Client: The target is the bacterial alkyl hydroperoxide reductase AhpD: MSIDALKDMLPAYAKDMRLNLSNVLSEAGAEGLTEKQIAAIAVAVSLSTRSKALIENIEAFAAPILTEEELNGAKIAFSIMSMNNIYYRFVHLTSNQEYATIPARLRMNSMANPGIDKVTFELASMAVSAVNGCGMCLDSHEKNLRDHGVTTQAIQSSVRIAAVLFSVGATLN

The starting minibinder is: SYENMSPEDKKAYDEGMAILARFKREAEETGSDDAIDRYMEGEWSYRLNGEKSPKIFAAQLKNLQ

Computed backbone of the complex, before any changes:
């Protein structure tokens, strides 16, 4: 398994991540998430880490689960949120409130039809937003997910995936 | 929620939503990348501010026109 390969790459100081990695990606450990949702979240977050080893092994993990179109949709979530997490955190954090009403004029066309279902896209988007620490984006994603009936447990599971994969990716570099 | 908004905030919310609905129609009718991009930015603005800060939402939508 690609996940077993990742665990074997982790040095002794990251031994806790060996157990966390398999747990957060399992259906039992990812309470409230489907296998497709887990895979899409993992793909989007892996790209945020910039670790080639993590990205390759997570895509191998996702390959039997996601179609090519759905895999691309997870990557769109990563791409759009990476931009939005920077811009809207700036708007939130600066004391000059004038920026709050100025149009960003940043293109987001791919968000209209990303090729994966809306809830899975939102979960992946929120997980990336957790990595990048955009509070406004996180609140927006959480509200949208809750409005679609996603439980707090499922939302927590998506962030647990983000936390563990970021740690693994930072370790493997 | 809408029900708990002041009359001023309800007006702003309604104005912003009217503009957003127009952006959606234009994106659907033209299919152009620019129309879709404007609708997507408007939709994102709604998600961030629509209910929490209706006046900011309305201003964002007016400035996108």
């Amino acid at each position: 398994m690609s996940i077993d390969a990742l665990k074997d790459m982790l040095p002794a100081y990251a031994k806790d991540m060996r157990l966390n990695l398999s747990n957060v990606l399992s259906e039992a450990g990812a309470e409230g998430l489907t296998e497709k949702q887990i895979a899409a979240i993992a793909v989007a977050v892996s790209l945020s880490t910039r670790s080639k080893a993590l990205i390759e092994n997570i895509e191998a993990f996702a390959a039997p689960i996601l179609t090519e179109e759905e895999l691309n949709g997870a990557k769109i979530a990563f791409s759009i949120m990476s931009m939005n997490n920077i811009y809207y955190r700036f708007v939130h954090l600066t004391s000059n409130q004038e920026y709050a009403t100025i149009p960003a004029r940043l293109r987001m066309n791919s968000m209209a039809n990303p090729g994966i279902d809306k809830v899975t896209f939102e979960l992946a988007s929120m997980a990336v937003s957790a990595v990048n620490g955009c509070g406004m984006c996180l609140d927006s994603h959480e509200k949208n997910l809750r409005d679609h009936g996603v439980t707090t447990q499922a939302i927590q599971s998506s962030v647990r995936i983000a936390a563990v994969l970021f740690s693994v990716g930072a370790t493997l570099n | 929620s809408y029900e708990n908004m002041s009359p001023e905030d309800k007006k702003a919310y309604d104005e912003g939503m009217a503009i957003l609905a127009r952006f959606k129609r234009e994106a659907e009718e033209t299919g152009s990348d620019d129309a879709i991009d404007r609708y997507m930015e408007g939709e994102w603005s709604y998600r961030l501010n629509g209910e929490k800060s209706p006046k900011i939402f309305a201003a964002q939508l007016k400035n996108l026109q």

Consultant: Every structure and binding effect here is a computed prediction, not a measurement.

Client: Could p.Asp33Arg with p.Asn63Ser cost the binder some of its grip?

Consultant: Yes, the predicted grip loosens sharply. Binder Asn63 originally lies against target Pro103 and hydrogen-bonds to Thr101 and Arg105, while Asp33 grazes target Arg107 and Asn109. The variant cannot be placed reliably, so its contacts are unknown and neither swap can be singled out. The starting sequence remains the working design.

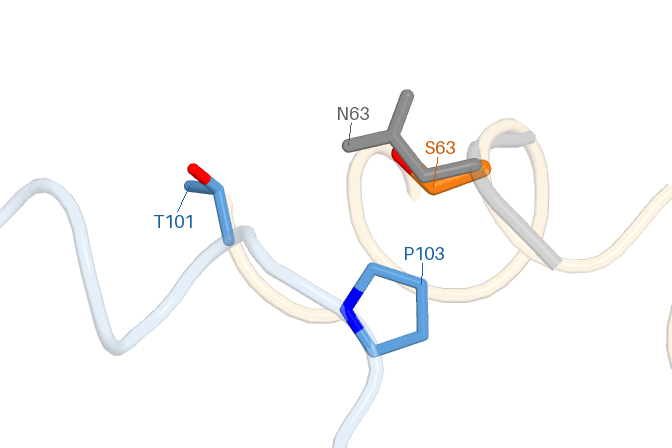
The swap p.Asn63Ser, with the old side chain gray, the new one orange, and target Thr101 and Pro103 blue. The close-ups each come from a single predicted structure, whose polar contacts are dashed; the text counts only contacts that most of the models share.

Client: Weaker or stronger: the binder with p.Ile36Met?

Consultant: Neither, by prediction. Both side chains reach from the binder's second helix to rest on target Asn109, and neighboring binder Asp37 rearranges its hydrogen bonds. The longer side chain seems to add little, so Ile36 stays.

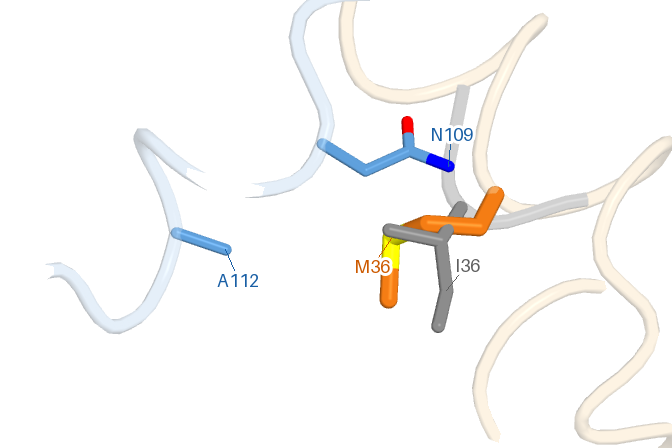
The swap p.Ile36Met beside target Asn109 and Ala112.

Client: What's your best estimate: does p.Ala59Ser with p.Leu64Arg strengthen, weaken or preserve binding?

Consultant: Weakens it, by this estimate. In the binder's third helix, position 59 still meets target Thr101, and position 64 still meets target Pro103. The contacts don't explain the decline, though polar replacements may suit these packing sites less well.

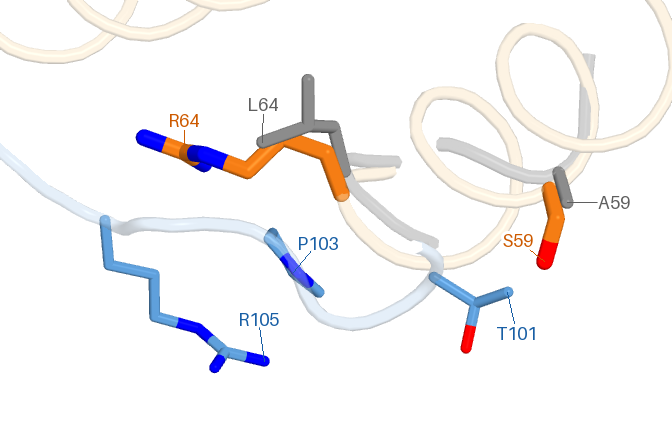
The swaps p.Ala59Ser and p.Leu64Arg near target Thr101, Pro103 and Arg105.

Client: Would p.Leu48Lys be a setback for this binder?

Consultant: Yes, modelled binding worsens. Like leucine, lysine sits against target Tyr88 and Met136 from the second helix. The likely cost is bringing a charge next to those largely hydrophobic side chains.

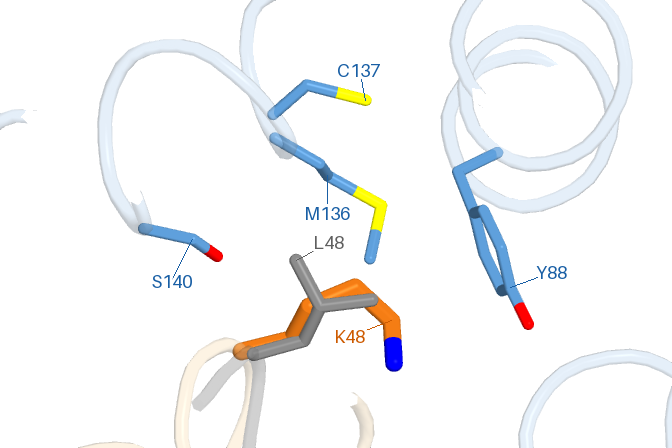
The swap p.Leu48Lys among target Tyr88, Met136, Cys137 and Ser140.

Client: What's the binding verdict on p.Asp37Leu with p.Asn63Tyr?

Consultant: Unfavorable: much weaker predicted binding. In the working design, Asp37 forms a salt bridge with target Arg107 and hydrogen-bonds to the backbone of Met108 and Asn109, while binder Asn63 sits by target Pro103. Bulkier residues might crowd this target loop, but no trustworthy arrangement emerges to show it.

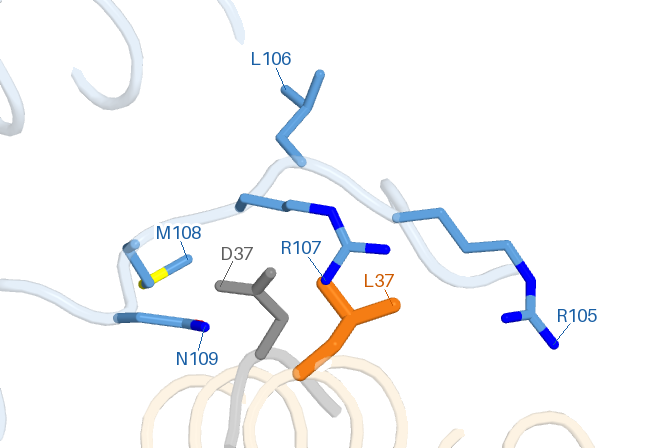
The swap p.Asp37Leu along the target loop from Arg105 to Asn109.

Client: Could p.Met40Ser with p.Trp44Gln loosen the binder's hold?

Consultant: Yes, it is expected to loosen. Binder Met40 rests on target Met108, Met111 and Ala112, whereas serine only skims the surface. Binder Trp44 nestles among target Met81, Asn84, Tyr88, Met108, Cys137 and His141, of which glutamine keeps just Tyr88 and Met108. Lost hydrophobic packing along the second helix probably accounts for this step.

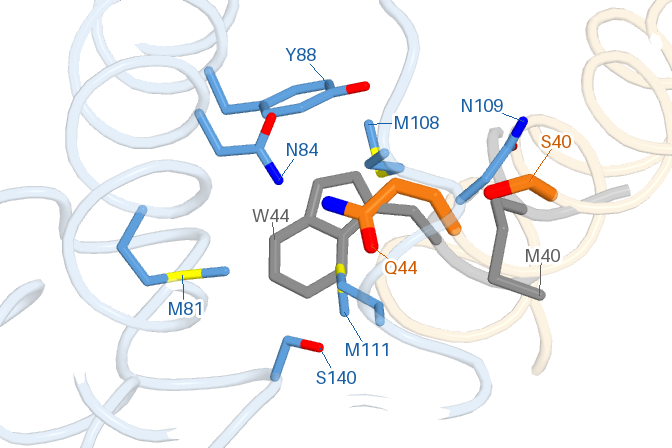
The swaps p.Met40Ser and p.Trp44Gln near target Met81, Tyr88, Met108 and Met111.

Client: Is the binder weaker or stronger with p.Asn49Tyr?

Consultant: Neither, as computed. Asparagine at this second-helix position hardly reaches target Met136, while tyrosine settles against it. The added contact brings no clear benefit, so the swap is left behind.

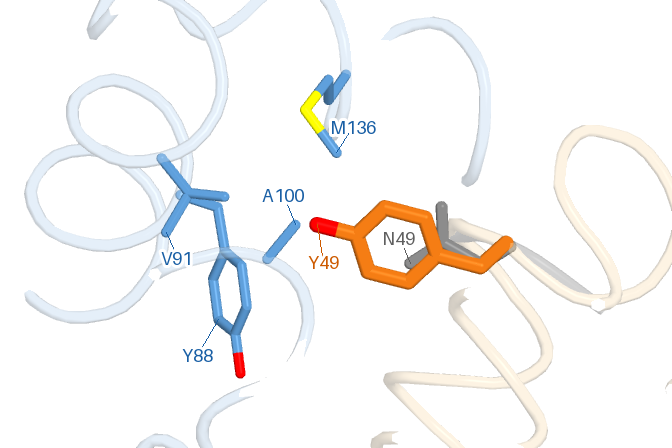
The swap p.Asn49Tyr with target Tyr88, Val91, Ala100 and Met136.

Client: Would you estimate that p.Met40Phe with p.Asn63Trp strengthens, weakens or preserves binding?

Consultant: Weakens it, by this estimate. Phenylalanine keeps target Met111 and Ala112 but lets go of Met108. Tryptophan lies on target Pro103 and Arg105 without asparagine's hydrogen bonds, and binder Ala59 parts from target Thr101. Either swap could be responsible.

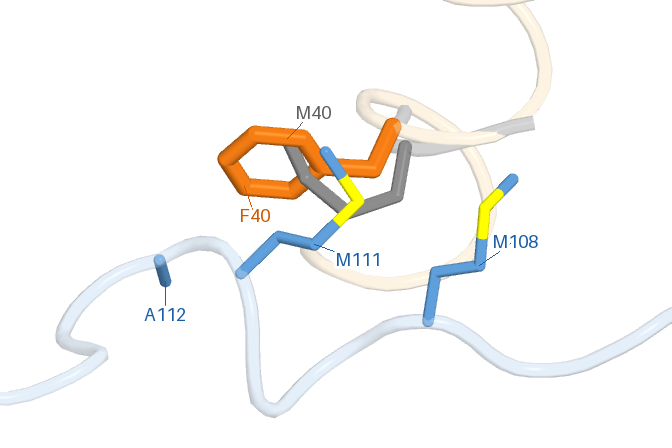
The swap p.Met40Phe beside target Met108, Met111 and Ala112.

Client: Would p.Ile36Leu with p.Glu51Asp move the binder backward?

Consultant: No, the prediction is more like standing still. Leucine takes over isoleucine's contact with target Asn109, and aspartate in the binder's loop retains the salt bridge to target Lys143. Both preserve the original chemistry, which may be why little changes. Neither is adopted.

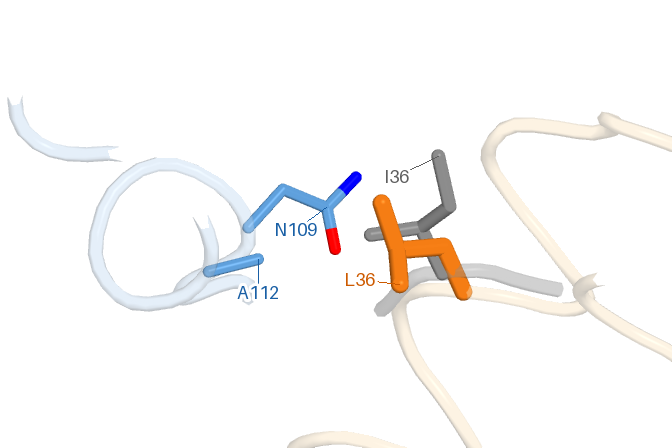
The swap p.Ile36Leu next to target Asn109 and Ala112.

Client: What's the verdict on p.Glu41Asp with p.Asn49Asp?

Consultant: Unfavorable: computed binding is far weaker. Binder Glu41 hydrogen-bonds to the target backbone at Ala104 and Arg105, and aspartate, one carbon shorter, loses those bonds. Binder position 49 also loses its faint touch on target Met136. Insufficient reach at 41 is a plausible cause, although the new charge at 49 may contribute.

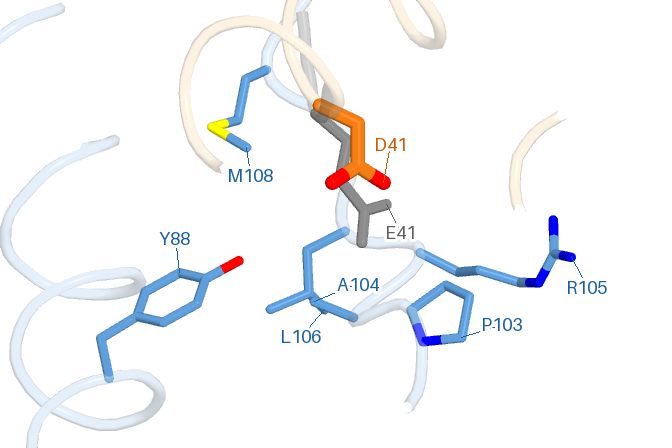
The swap p.Glu41Asp near target Tyr88, Ala104, Arg105 and Met108.

Client: Could p.Asp37Pro with p.Glu41Gly cost some grip?

Consultant: Yes, a great deal, according to the prediction. The original residues both hydrogen-bond to the target loop's backbone, and the variant has no dependable bound position. Proline and glycine both tend to destabilize helices, so the second helix itself may suffer, besides losing those side chains.

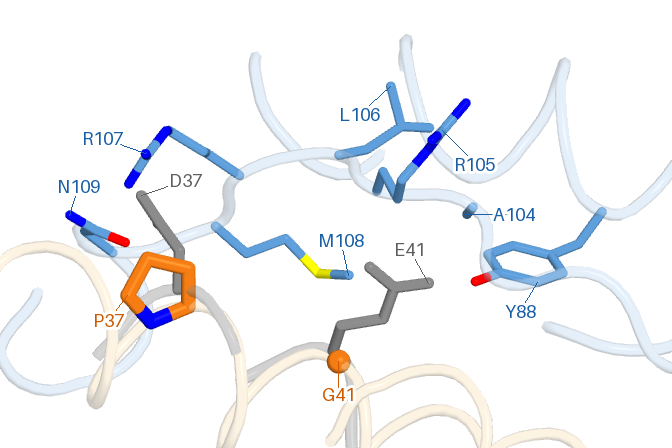
The swaps p.Asp37Pro and p.Glu41Gly along target Ala104 to Asn109.

Client: Weaker or stronger with p.Ile36Leu alone?

Consultant: Neither, as modelled. Leucine keeps the contact with target Asn109 and adds Ala112. Isoleucine, methionine and leucine all seem to serve here, and the working design keeps Ile36.

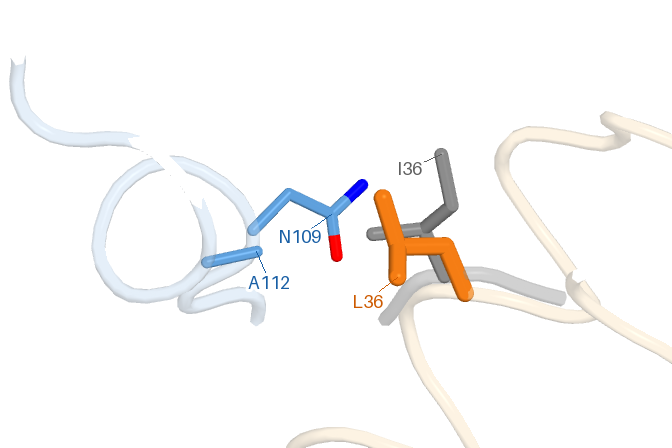
The swap p.Ile36Leu with target Asn109 and Ala112.

Client: What's your estimate for p.Met40Tyr with p.Trp44Tyr: binding strengthened, weakened or preserved?

Consultant: Weakened, by this estimate. Binder Tyr40 misses target Met108, which methionine reaches. Binder Tyr44 keeps much of tryptophan's packing but loses target Cys137 and His141. Aromatic character alone apparently cannot reproduce the original pair's fit.

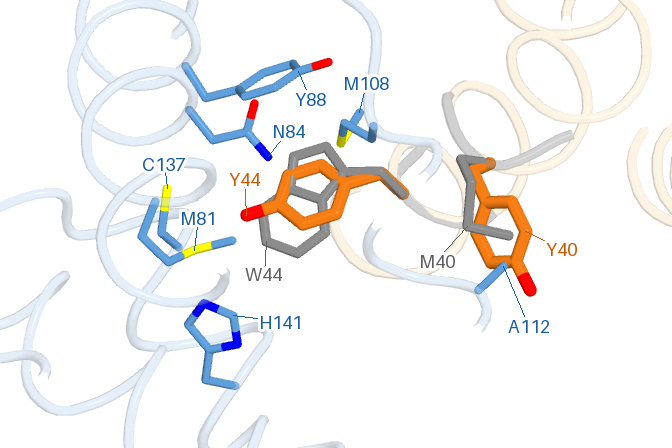
The swaps p.Met40Tyr and p.Trp44Tyr among target Tyr88, Met108, Cys137 and His141.

Client: Would p.Asp37Gly with p.Arg47Gln be a step backward?

Consultant: No, a large step forward in predicted binding. Binder Arg47, in the second helix, has a salt bridge to target Glu122 and leans on Asn144. Glutamine keeps the Asn144 contact, hydrogen-bonds to target Glu122 and Ser140, and fits against that serine.

Glycine gives up aspartate's salt bridge to target Arg107, but its backbone bonds to target Asn109. The backbone of binder Asp33 now bonds to both of those residues, and binder Met40 also reaches Asn109. Perhaps glycine lets the helix approach the loop while glutamine suits the polar patch, but their contributions cannot be separated. Both enter the working design.

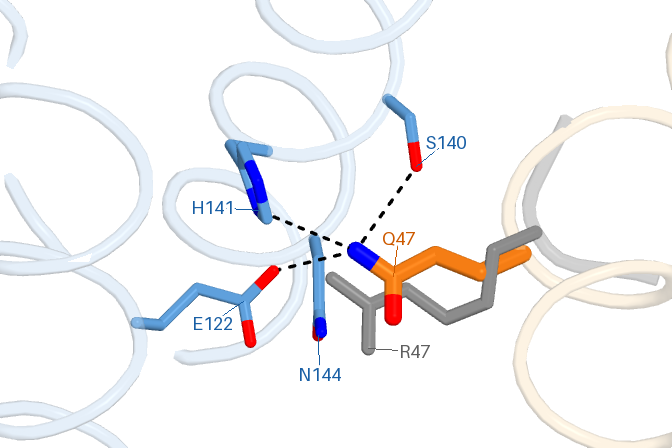
The swap p.Arg47Gln among target Glu122, Ser140, His141 and Asn144.

Client: What's the binding verdict on p.Met40Ile with p.Gln47Leu?

Consultant: Unfavorable: weaker predicted binding than the new working design. Isoleucine loses the contact with target Asn109. Leucine still touches target Asn144 and bonds through its backbone to Ser140, but its side chain cannot hydrogen-bond to target Glu122 or Ser140. That suggests polarity matters at 47, though this step doesn't isolate it.

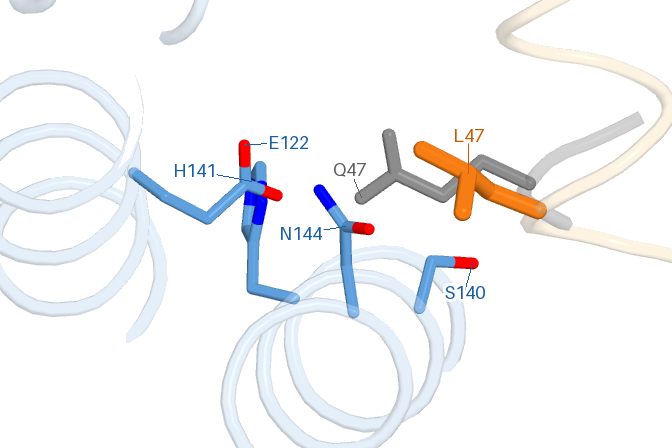
The swap p.Gln47Leu facing target Glu122, Ser140, His141 and Asn144.

Client: Could p.Trp44Ser cost the binder some of its hold?

Consultant: Yes, the modelled hold loosens greatly. Of the target pocket surrounding tryptophan, serine reaches only Met108. This swap comes alone, so the loss traces to position 44, most likely because the pocket is left largely empty.

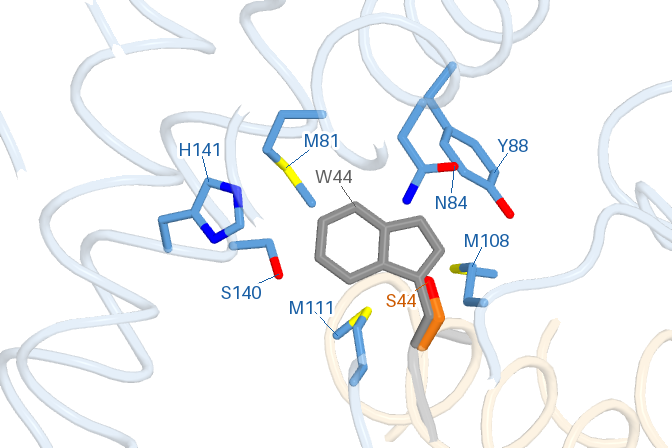
The swap p.Trp44Ser among target Met81, Asn84, Tyr88, Met108 and His141.

Client: Weaker or stronger: the binder with p.Gln60Tyr?

Consultant: Stronger, by prediction. Glutamine in the third helix touches target Thr101 and hydrogen-bonds to the backbone of Ala100. Tyrosine spreads across target Thr101, Ile102 and Pro103, bonding instead to Tyr88 and the backbone of Ala104. A broad ring with a polar tip seems to suit this spot, even though binder Glu41 stops packing against target Ala104. Tyr60 joins the working design.

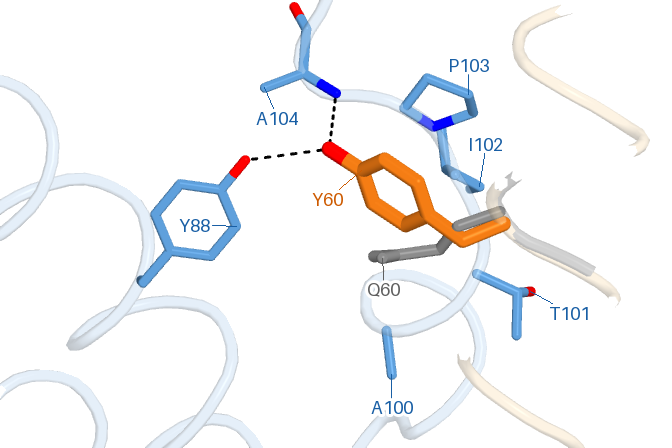
The swap p.Gln60Tyr with target Tyr88 and Ala100 through Ala104.

Client: By your estimate, does p.Ser45Ile strengthen, weaken or preserve binding?

Consultant: Preserves it, by this estimate. Serine at this second-helix position has no consistent partner, whereas isoleucine meets target Tyr88. The extra packing gives no clear advantage, so Ser45 stays.

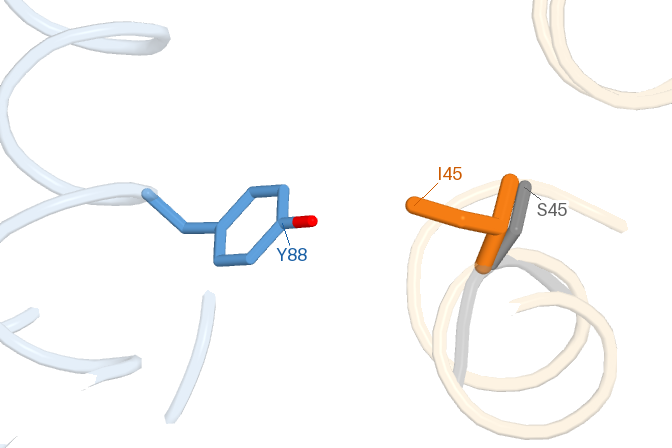
The swap p.Ser45Ile beside target Tyr88.

Client: Which design comes out best overall?

Consultant: The one carrying p.Asp37Gly, p.Arg47Gln and p.Gln60Tyr. It is predicted to bind far better than the start, with a confidently modelled interface: SYENMSPEDKKAYDEGMAILARFKREAEETGSDDAIGRYMEGEWSYQLNGEKSPKIFAAYLKNLQ

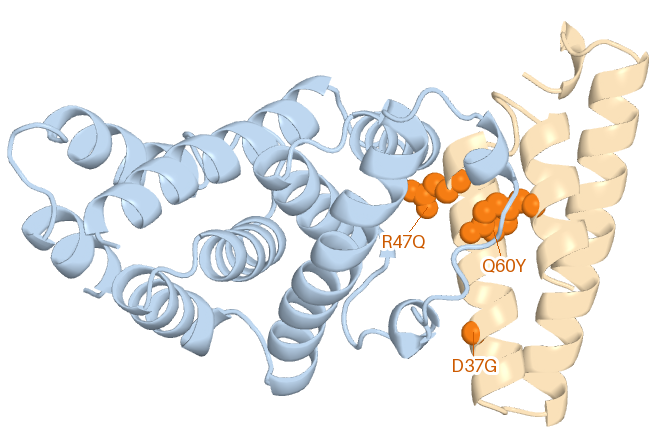
The whole final complex, with the target pale blue, the binder pale orange and the changed side chains as orange spheres.

Client: So what does this target want from a binder?

Consultant: The predictions favor a hydrophobic center: binder Trp44 filling the pocket around target Tyr88 and Met108, flanked by binder Met40 and Leu48. They also favor side chains that reach the target's backbone between Thr101 and Arg105, namely binder Glu41, Tyr60 and Asn63. Binder Gly37 beside target Asn109 and binder Gln47 facing target Glu122 and Ser140 are favored as a pair. The evidence is cleanest at 44, 48 and 60, where swaps come alone.

They argue against shrinking Trp44 or putting lysine at 48. More tentatively, since the swaps are paired, they disfavor shortening Glu41, replacing Met40 or Asn63, putting leucine or proline at 37, making 47 hydrophobic, or making 59 and 64 polar. Conservative changes at 36 and 51 look tolerated, while extra packing at 45 or 49 earns no clear predicted gain.